Designing a minibinder against an Agrococcus GAD-related domain-containing protein

The binder covers an exposed strand of the target, the helices beside it and part of the C-terminal tail. This surface mixes nonpolar patches with many basic side chains. The binder has 65 residues and lays its third strand along the target's strand.

Target sequence: MLEIPDFAPHAPVDAATAAAYEGLVPEEVLELWERYGYGSFGDGFVRVVDPHAYEARIGNLLGKMIGDGRAVPIMVTALADVVLWEPDRGVTGLLLRQRRAVGLGSRPRTLLQLTAKHGRAHLARAFDWAPYPEAVARLGAPAYDEVLAHLPERADEPAPALEALARRAALPTVEALLDRQGPILH

Starting binder: MSLWEKIRKTLDKLAPEILEVHKKNGILSFEKEIDGVTYTIYNLADDPDEVDLDYGYKFDLDDLN

The two are predicted to dock like this:
């Protein structure tokens, strides 16, 4: 069983949600939920989130963006990156602030194990973490349901400068960033 | 076939070769261009003998046009 030594719990995962996602997420996500629940790790950077609440707001936008198949949002970062479980593909991070996608391994345990073992070094490589420590110094650590993010006025804006980041509600911000990203299937 | 399905299919076909390159050379990352998309591909295992278990990749969404 994987240990997450710095996990900060937020809330238990209710039985209805766990039952609804049985068969839609790997067994190790069900075990993560049972043992740890919703909460944060990696100095508060990575949040284990309610996939039902996220799918209700962003499921259609994810479908428009990445096409067929079901992608289940299982984690969100404090920079509004979205971590998806994609059956038959593995764990994908959408770094919308940088307009990049990252493959984080074939199984969720890879992300958890590498974060537990390497901490900030893994998160920096995987998520291009570099602005986060300075953003926290300027804005304070965001709460579990907050992110440090900028909402661009145009879809073609460059990645935001550190000074443009602000504390924002996580789920509405992720929704807005996905909506601005638009489809990538051409 | 969706673009994401195409990307996954291509990377899955290349996975044995990717992991073998990492095992033989200890290379932490390399680039591969497939259909106009440049992937940075890297090993995820912290033990070179475990590099065959998993790999990561990065690419710009703008490369998908």
């Amino acid at each position: 069983m994987l240990e997450i030594p710095d996990f900060a719990p937020h809330a238990p995962v209710d039985a209805a949600t766990a039952a609804a996602y049985e068969g839609l997420v790997p067994e190790e996500v069900l075990e993560l939920w049972e043992r740890y629940g919703y909460g944060s790790f990696g100095d508060g950077f990575v949040r284990v989130v309610d996939p039902h609440a996220y799918e209700a707001r962003i499921g259609n936008l994810l479908g428009k963006m990445i096409g067929d198949g079901r992608a289940v949002p299982i984690m969100v970062t404090a920079l509004a990156d979205v971590v998806l479980w994609e059956p038959d593909r593995g764990v994908t991070g959408l770094l919308l602030r940088q307009r990049r996608a990252v493959g984080l391994g074939s199984r969720p345990r890879t992300l958890l194990q590498l974060t537990a073992k390497h901490g900030r070094a893994h998160l920096a490589r995987a998520f291009d973490w570099a602005p986060y420590p300075e953003a926290v110094a300027r804005l304070g650590a965001p709460a579990y349901d907050e992110v440090l993010a900028h909402l661009p006025e145009r879809a073609d804006e460059p990645a935001p400068a550190l000074e443009a980041l602000a504390r924002r509600a996580a789920l509405p911000t992720v929704e807005a960033l996905l909506d601005r990203q638009g489809p990538i299937l051409h | 076939m969706s673009l994401w399905e195409k990307i996954r299919k291509t990377l899955d076909k290349l996975a044995p070769e990717i992991l073998e390159v990492h095992k033989k050379n200890g290379i932490l990352s390399f680039e591969k261009e497939i259909d106009g998309v440049t992937y940075t591909i890297y090993n995820l295992a912290d033990d070179p003998d475990e590099v065959d278990l998993d790999y990561g990749y990065k690419f710009d969404l703008d490369d998908l046009n």

Every structure here, and every gain, loss or tie in binding, is a computed estimate rather than a measurement. Each step modifies the current lead, meaning the best design so far, and is compared with it. Among the residues discussed, those numbered up to 64 belong to the binder and those from 65 upward to the target.

Step 1. With Y57N in place, predicted binding is weaker than for the current lead, the starting design. Y57, in the third strand, rests against target V102 and G103. Asparagine keeps the backbone hydrogen bond to G103 but loses that packing, and the binder shifts. Strand pairing probably benefits from a large side chain covering it.

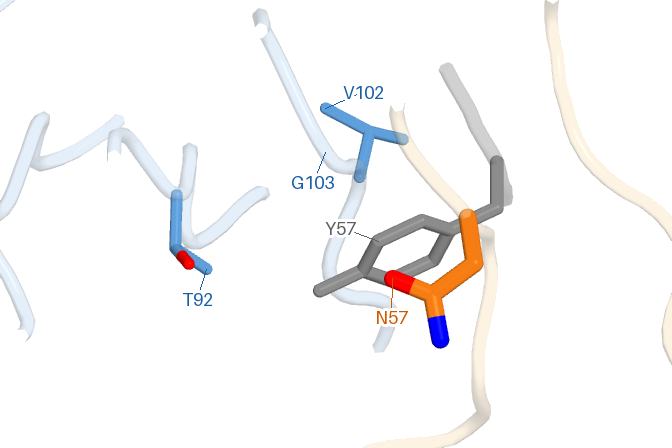
Y57N beside target T92, V102 and G103, with the old side chain gray, the new one orange and target residues blue. In every panel, a dashed line is a polar contact in that particular model; a bond that most other predictions lack is treated as absent in the text.

Step 2. With R8I and Y57W, predicted binding holds steady. In the first helix, isoleucine gives up R8's contact with target R89. Tryptophan keeps the tyrosine's contacts and also reaches T92 and A101. A larger ring appears to fit, though a gain at one site could mask a loss at the other.

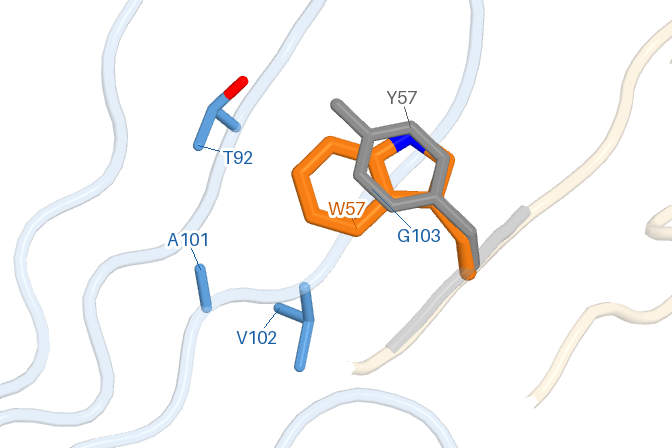
Y57W with target T92, A101, V102 and G103.

Step 3. Predicted affinity with D54E and L61E is severely compromised. In the third strand, E54 retains the hydrogen bonds to target S106 and T110 and adds a salt bridge to R107. In the following loop, E61 loses the leucine's packing with M65, R99, R100 and I184 and its backbone bond to R99, touching L185 instead as the binder shifts. Placing a charge in this snug site is the likelier cause, but neither substitution is tested alone.

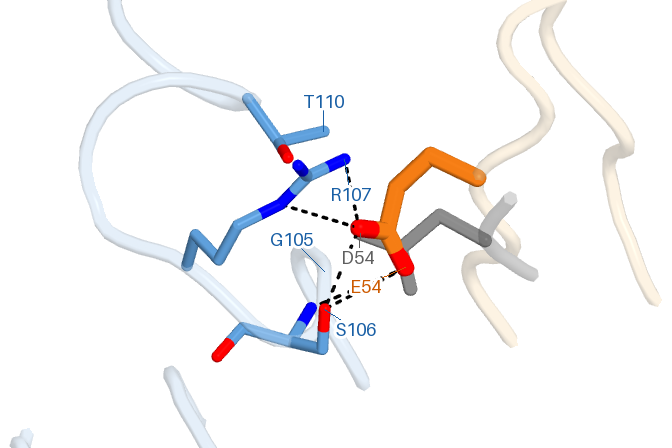
D54E with target G105, S106, R107 and T110.

Step 4. Versus the current lead, the K58E and F59Y variant is predicted to be the weaker binder. Both lie in the third strand. K58 forms a salt bridge with target D128 and a hydrogen bond to the R125 backbone; glutamate trades these for a salt bridge with R100, and the binder moves. Y59 meets A101 just as phenylalanine does, so suspicion falls on the charge reversal.

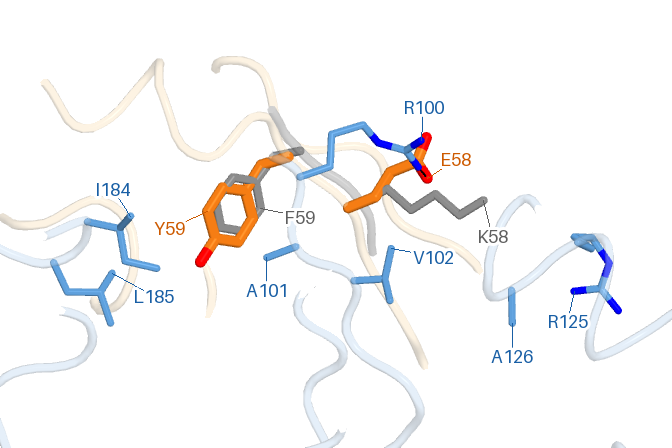
K58E and F59Y with target R100, A101, V102 and R125.

Step 5. Together, Y55N and D62R are predicted to reduce affinity sharply. Y55, in the third strand, only grazes target G105, while D62, in the last loop, pairs with R99. The variant cannot be placed reliably on the target, so its contacts are unknown. Repulsion between R62 and R99 is plausible, though Y55N may contribute.

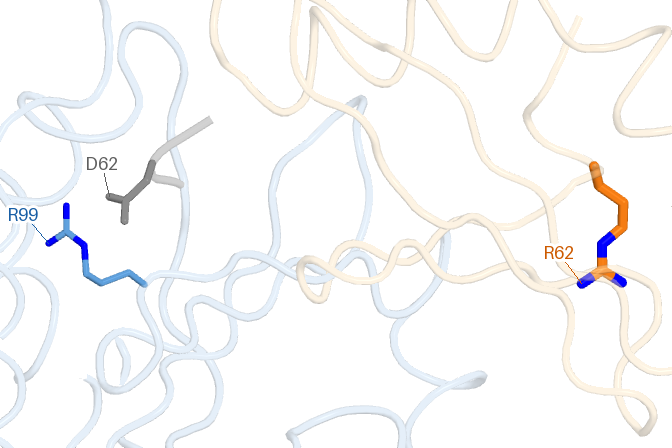
D62R near target R99, with the variant laid onto the earlier design's pose.

Step 6. With D46L in place, binding is modelled as about the same as for the current lead. This loop aspartate makes a salt bridge with target K117 and a hydrogen bond with H118. Leucine instead lies against Q113, L114 and K117. Nonpolar contact seems to compensate for the polar bonds, and the starting design stays in the lead.

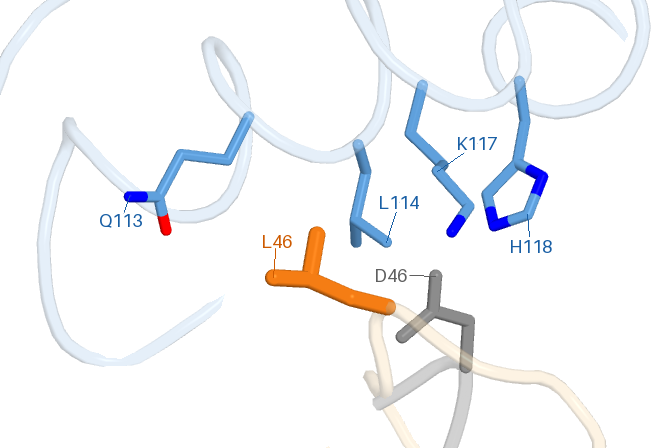
D46L with target Q113, L114, K117 and H118.

Step 7. With Y42H and F59Y, computed binding is essentially unchanged. Y42, in the second strand, just brushes target G103, whereas histidine meets L114 in a shifted complex. Y59 again preserves the contacts with A101. Tyrosine thus looks tolerable at 59, which supports blaming K58E in step 4.

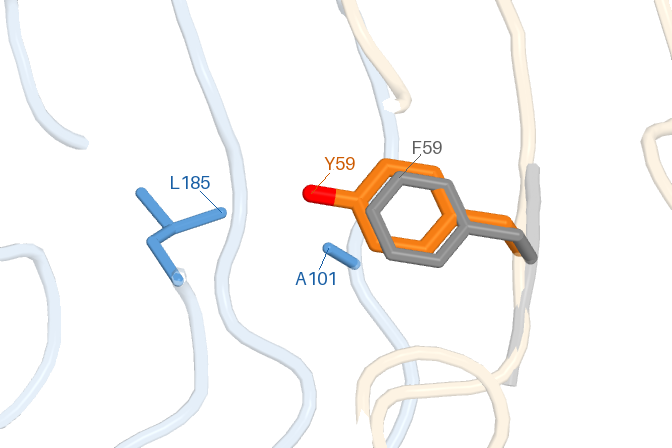
F59Y with target A101 and L185.

Step 8. Predicted affinity with W4F is improved. In the first helix, phenylalanine touches the same target residues as tryptophan: I66, T92, L94 and A101. Nearby, binder S2 gains hydrogen bonds to D68 and E86, and binder E5 no longer sits close to the like-charged D68. The smaller ring may let the helix settle better on this largely nonpolar patch. W4F is carried forward.

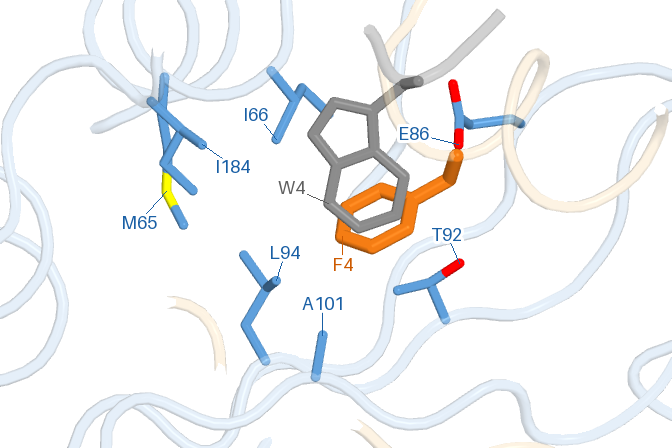
W4F among target I66, T92, L94 and A101.

Step 9. Against the new lead, the R8M variant is expected to be a much weaker binder. In this lead, R8 hydrogen-bonds to the backbone of target R89 and V91. Methionine cannot donate such bonds and scarcely reaches R89. Losing arginine seemed harmless in step 2, but that design also carried Y57W, and its parent lacked these bonds. The value of R8 probably depends on how the helix sits.

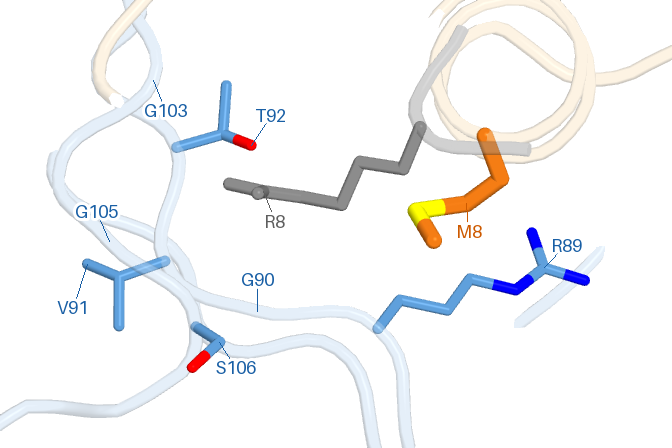
R8M with target R89, G90, V91 and T92.

Step 10. K58E on its own is a strongly affinity-reducing change in the prediction. Glutamate again pairs with target R100 but loses the bonds to D128 and the R125 backbone, along with the packing against V102. Even on a basic surface, this position appears to need a positive group, because its immediate partners are a carboxylate and a backbone carbonyl.

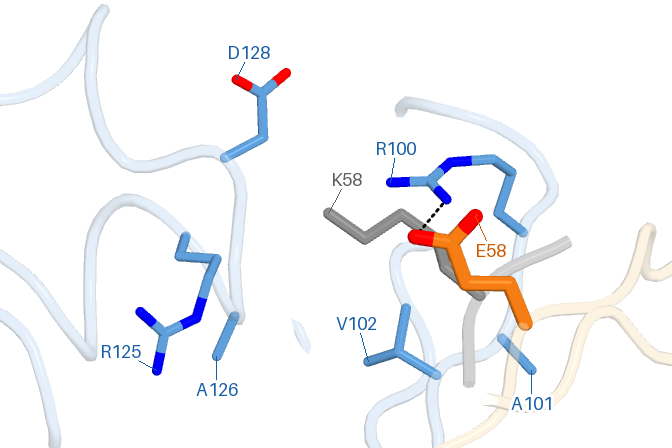
K58E with target R100, V102, R125 and D128.

Step 11. With S29E in place, predicted binding is weaker than for the current lead. Neither serine nor glutamate at this first-strand position keeps in contact with the target. Distant hydrogen bonds from binder S2 and L3 disappear, but the local contacts do not explain the decline.

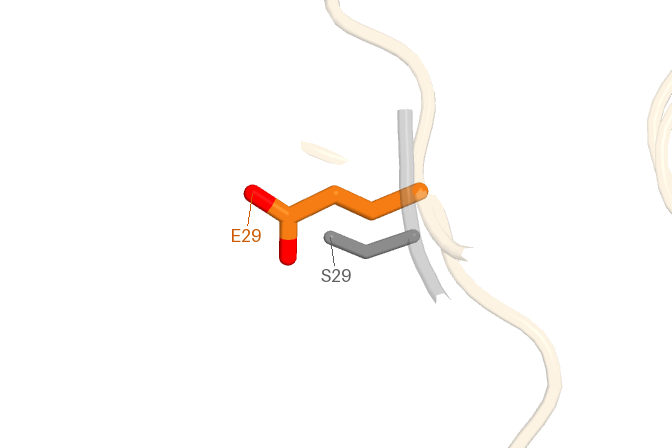
S29E, with no target residue close enough to be drawn.

Step 12. With D62Y, predicted binding weakens greatly. Tyrosine lies against target R99 and hydrogen-bonds to it, but the aspartate's salt bridge is gone. Taken with step 5, this suggests that the negative charge matters here, and that merely touching R99 is a poor replacement.

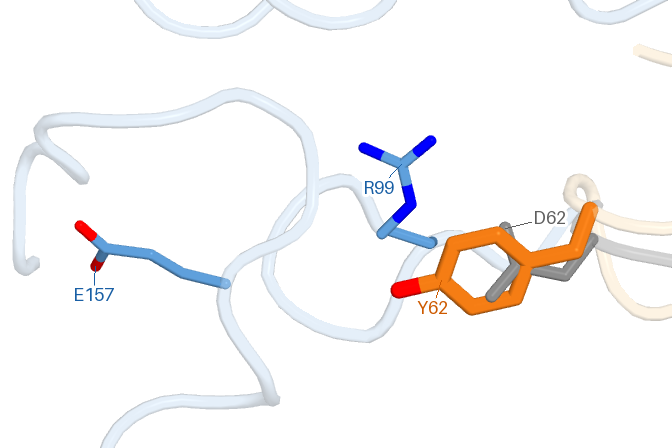
D62Y with target R99 and E157.

Step 13. Affinity with I18F and S29E is predicted to improve. Position 18, in the first helix, has no lasting target contact with either side chain. The binder repositions, however: E29 now forms a salt bridge with target R125, binder D52 pairs with R107, and binder Y42 meets L114. Since S29E alone was unfavorable, F18 may adjust the fold so that the glutamate finds a partner, although I18F is never tested alone. The S2 and L3 bonds vanish here too, so they seem dispensable. Both substitutions join W4F in the current lead.

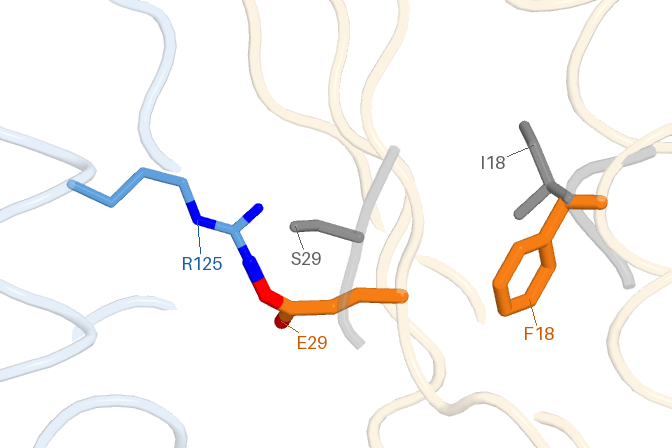
S29E and I18F with target R125, the old binder laid onto the new pose.

Step 14. Versus the current lead, the D52L and L61F variant is predicted to be by far the weaker binder. Leucine at loop position 52 forfeits the salt bridge to target R107. F61 keeps the leucine's contacts and adds M65 and Q181, but the binder shifts and its D54 also loses R107. Lost charge pairing, crowding at 61, or both could be responsible. Touching more of the target does not guarantee a gain.

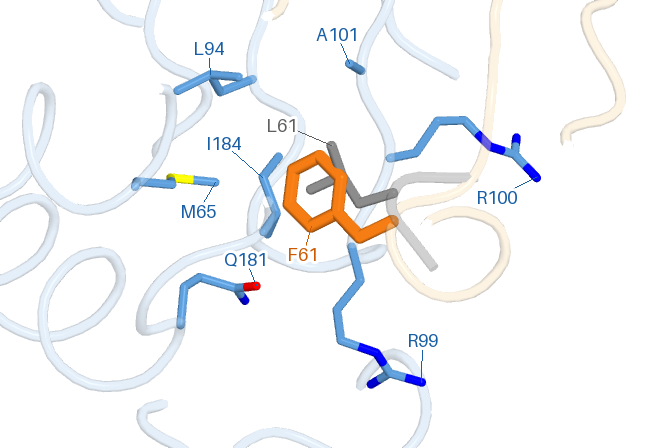
L61F among target M65, R99, R100, A101, Q181 and I184.

Step 15. F59I is computed to be an affinity-reducing change. Isoleucine keeps both the backbone bond and the packing with target A101, while neighboring binder K58 loses some contact with D128. These small differences explain little. Since tyrosine seemed acceptable, a flat ring may suit the position better than a branched side chain.

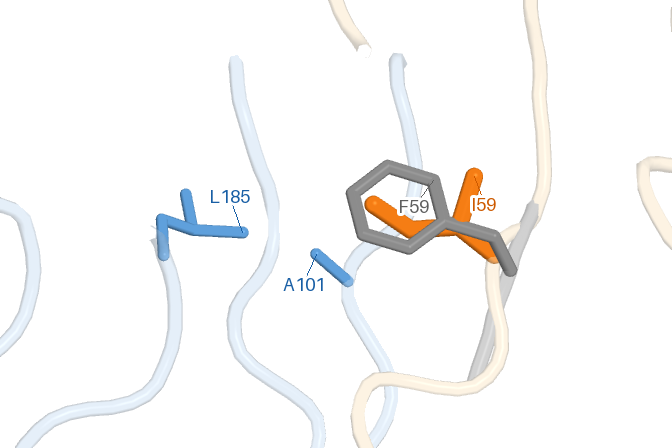
F59I with target A101 and L185.

Step 16. With Y55T in place, predicted binding matches that of the current lead. Both residues hydrogen-bond to target G105 through the backbone. The ring evidently adds little, and threonine, which is comfortable in strands, can maintain the pairing. The lead keeps Y55.

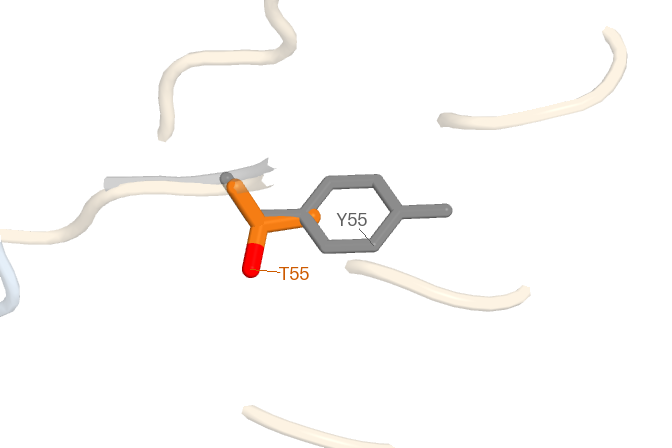
Y55T, with no target residue near enough to be shown.

Step 17. With E29G, modelled binding weakens. Glycine removes the salt bridge to target R125 and may also loosen the first strand. This supports a role for E29 in the F18 design, even though the same glutamate was a liability in step 11.

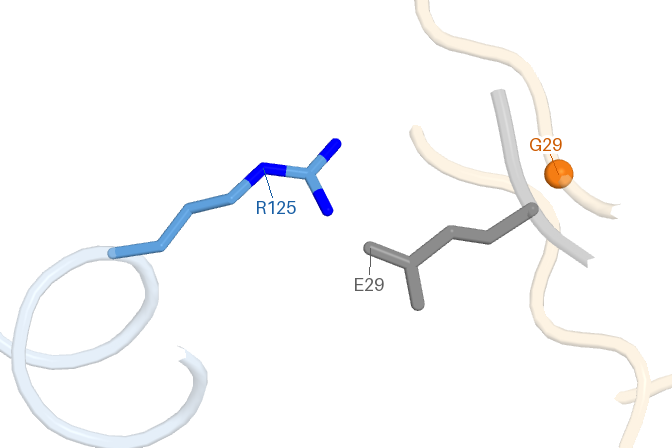
E29G with target R125.

Step 18. Predicted affinity with G56Q is unaltered. Glycine in the third strand makes only marginal contact with target G103. Glutamine lies along G103 and L104 and hydrogen-bonds to H122, while binder Y57 loses contact with V102. There is room for a side chain, but gains and losses may cancel, and the substitution is not kept.

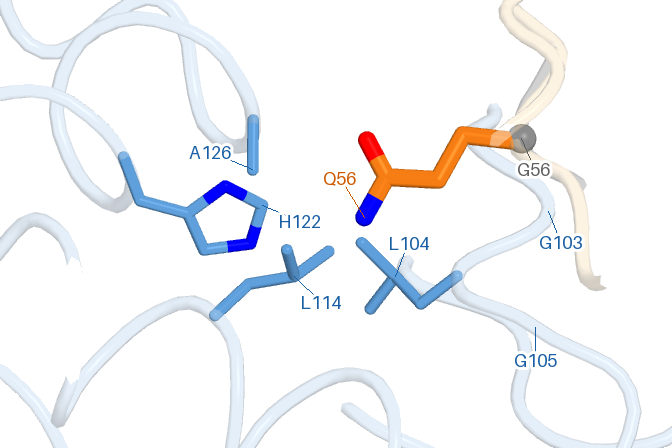
G56Q with target G103, L104 and H122.

The best design overall is that of step 13, carrying W4F, I18F and S29E. It is predicted to bind far better than the starting design, and its interface is modelled with confidence.

Final binder: MSLFEKIRKTLDKLAPEFLEVHKKNGILEFEKEIDGVTYTIYNLADDPDEVDLDYGYKFDLDDLN

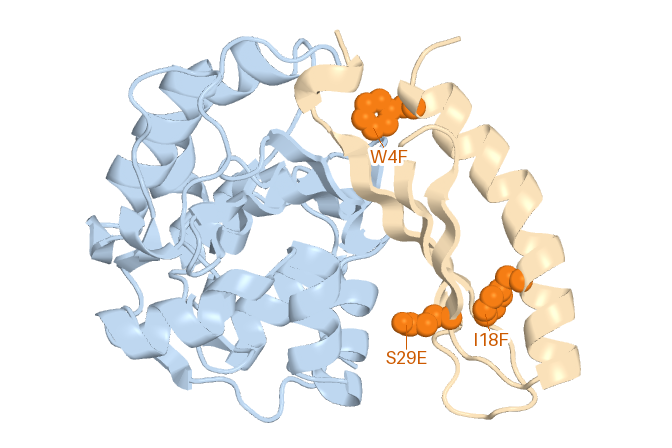
The final complex, with the target pale blue, the binder pale orange and side chains that differ from the start as orange spheres.

The predictions favor a binder built around strand pairing, with the backbones of binder residues 55, 57, 59 and 61 bonded to target G105, G103, A101 and R99. Aromatic side chains suit 57 and 59, and leucine at 61 fits against I184. In the first helix, phenylalanine is preferred to tryptophan at 4. Positions 46, 55 and 56 accept the alternatives tried.

Around this core, the predictions favor charges matched to individual target partners: lysine at 58 for D128, aspartate at 62 for R99, and glutamate at 29 for R125 when F18 accompanies it. Aspartates at 52 and 54 pair with R107, though their separate contributions remain untested.

The changes to avoid, by these predictions, are reversing the charge at 58, removing it at 62, putting asparagine at 57 or isoleucine at 59, and replacing R8 where it bonds to the target backbone. Glutamate or phenylalanine at 61 is also suspect, though each was tried only alongside another substitution.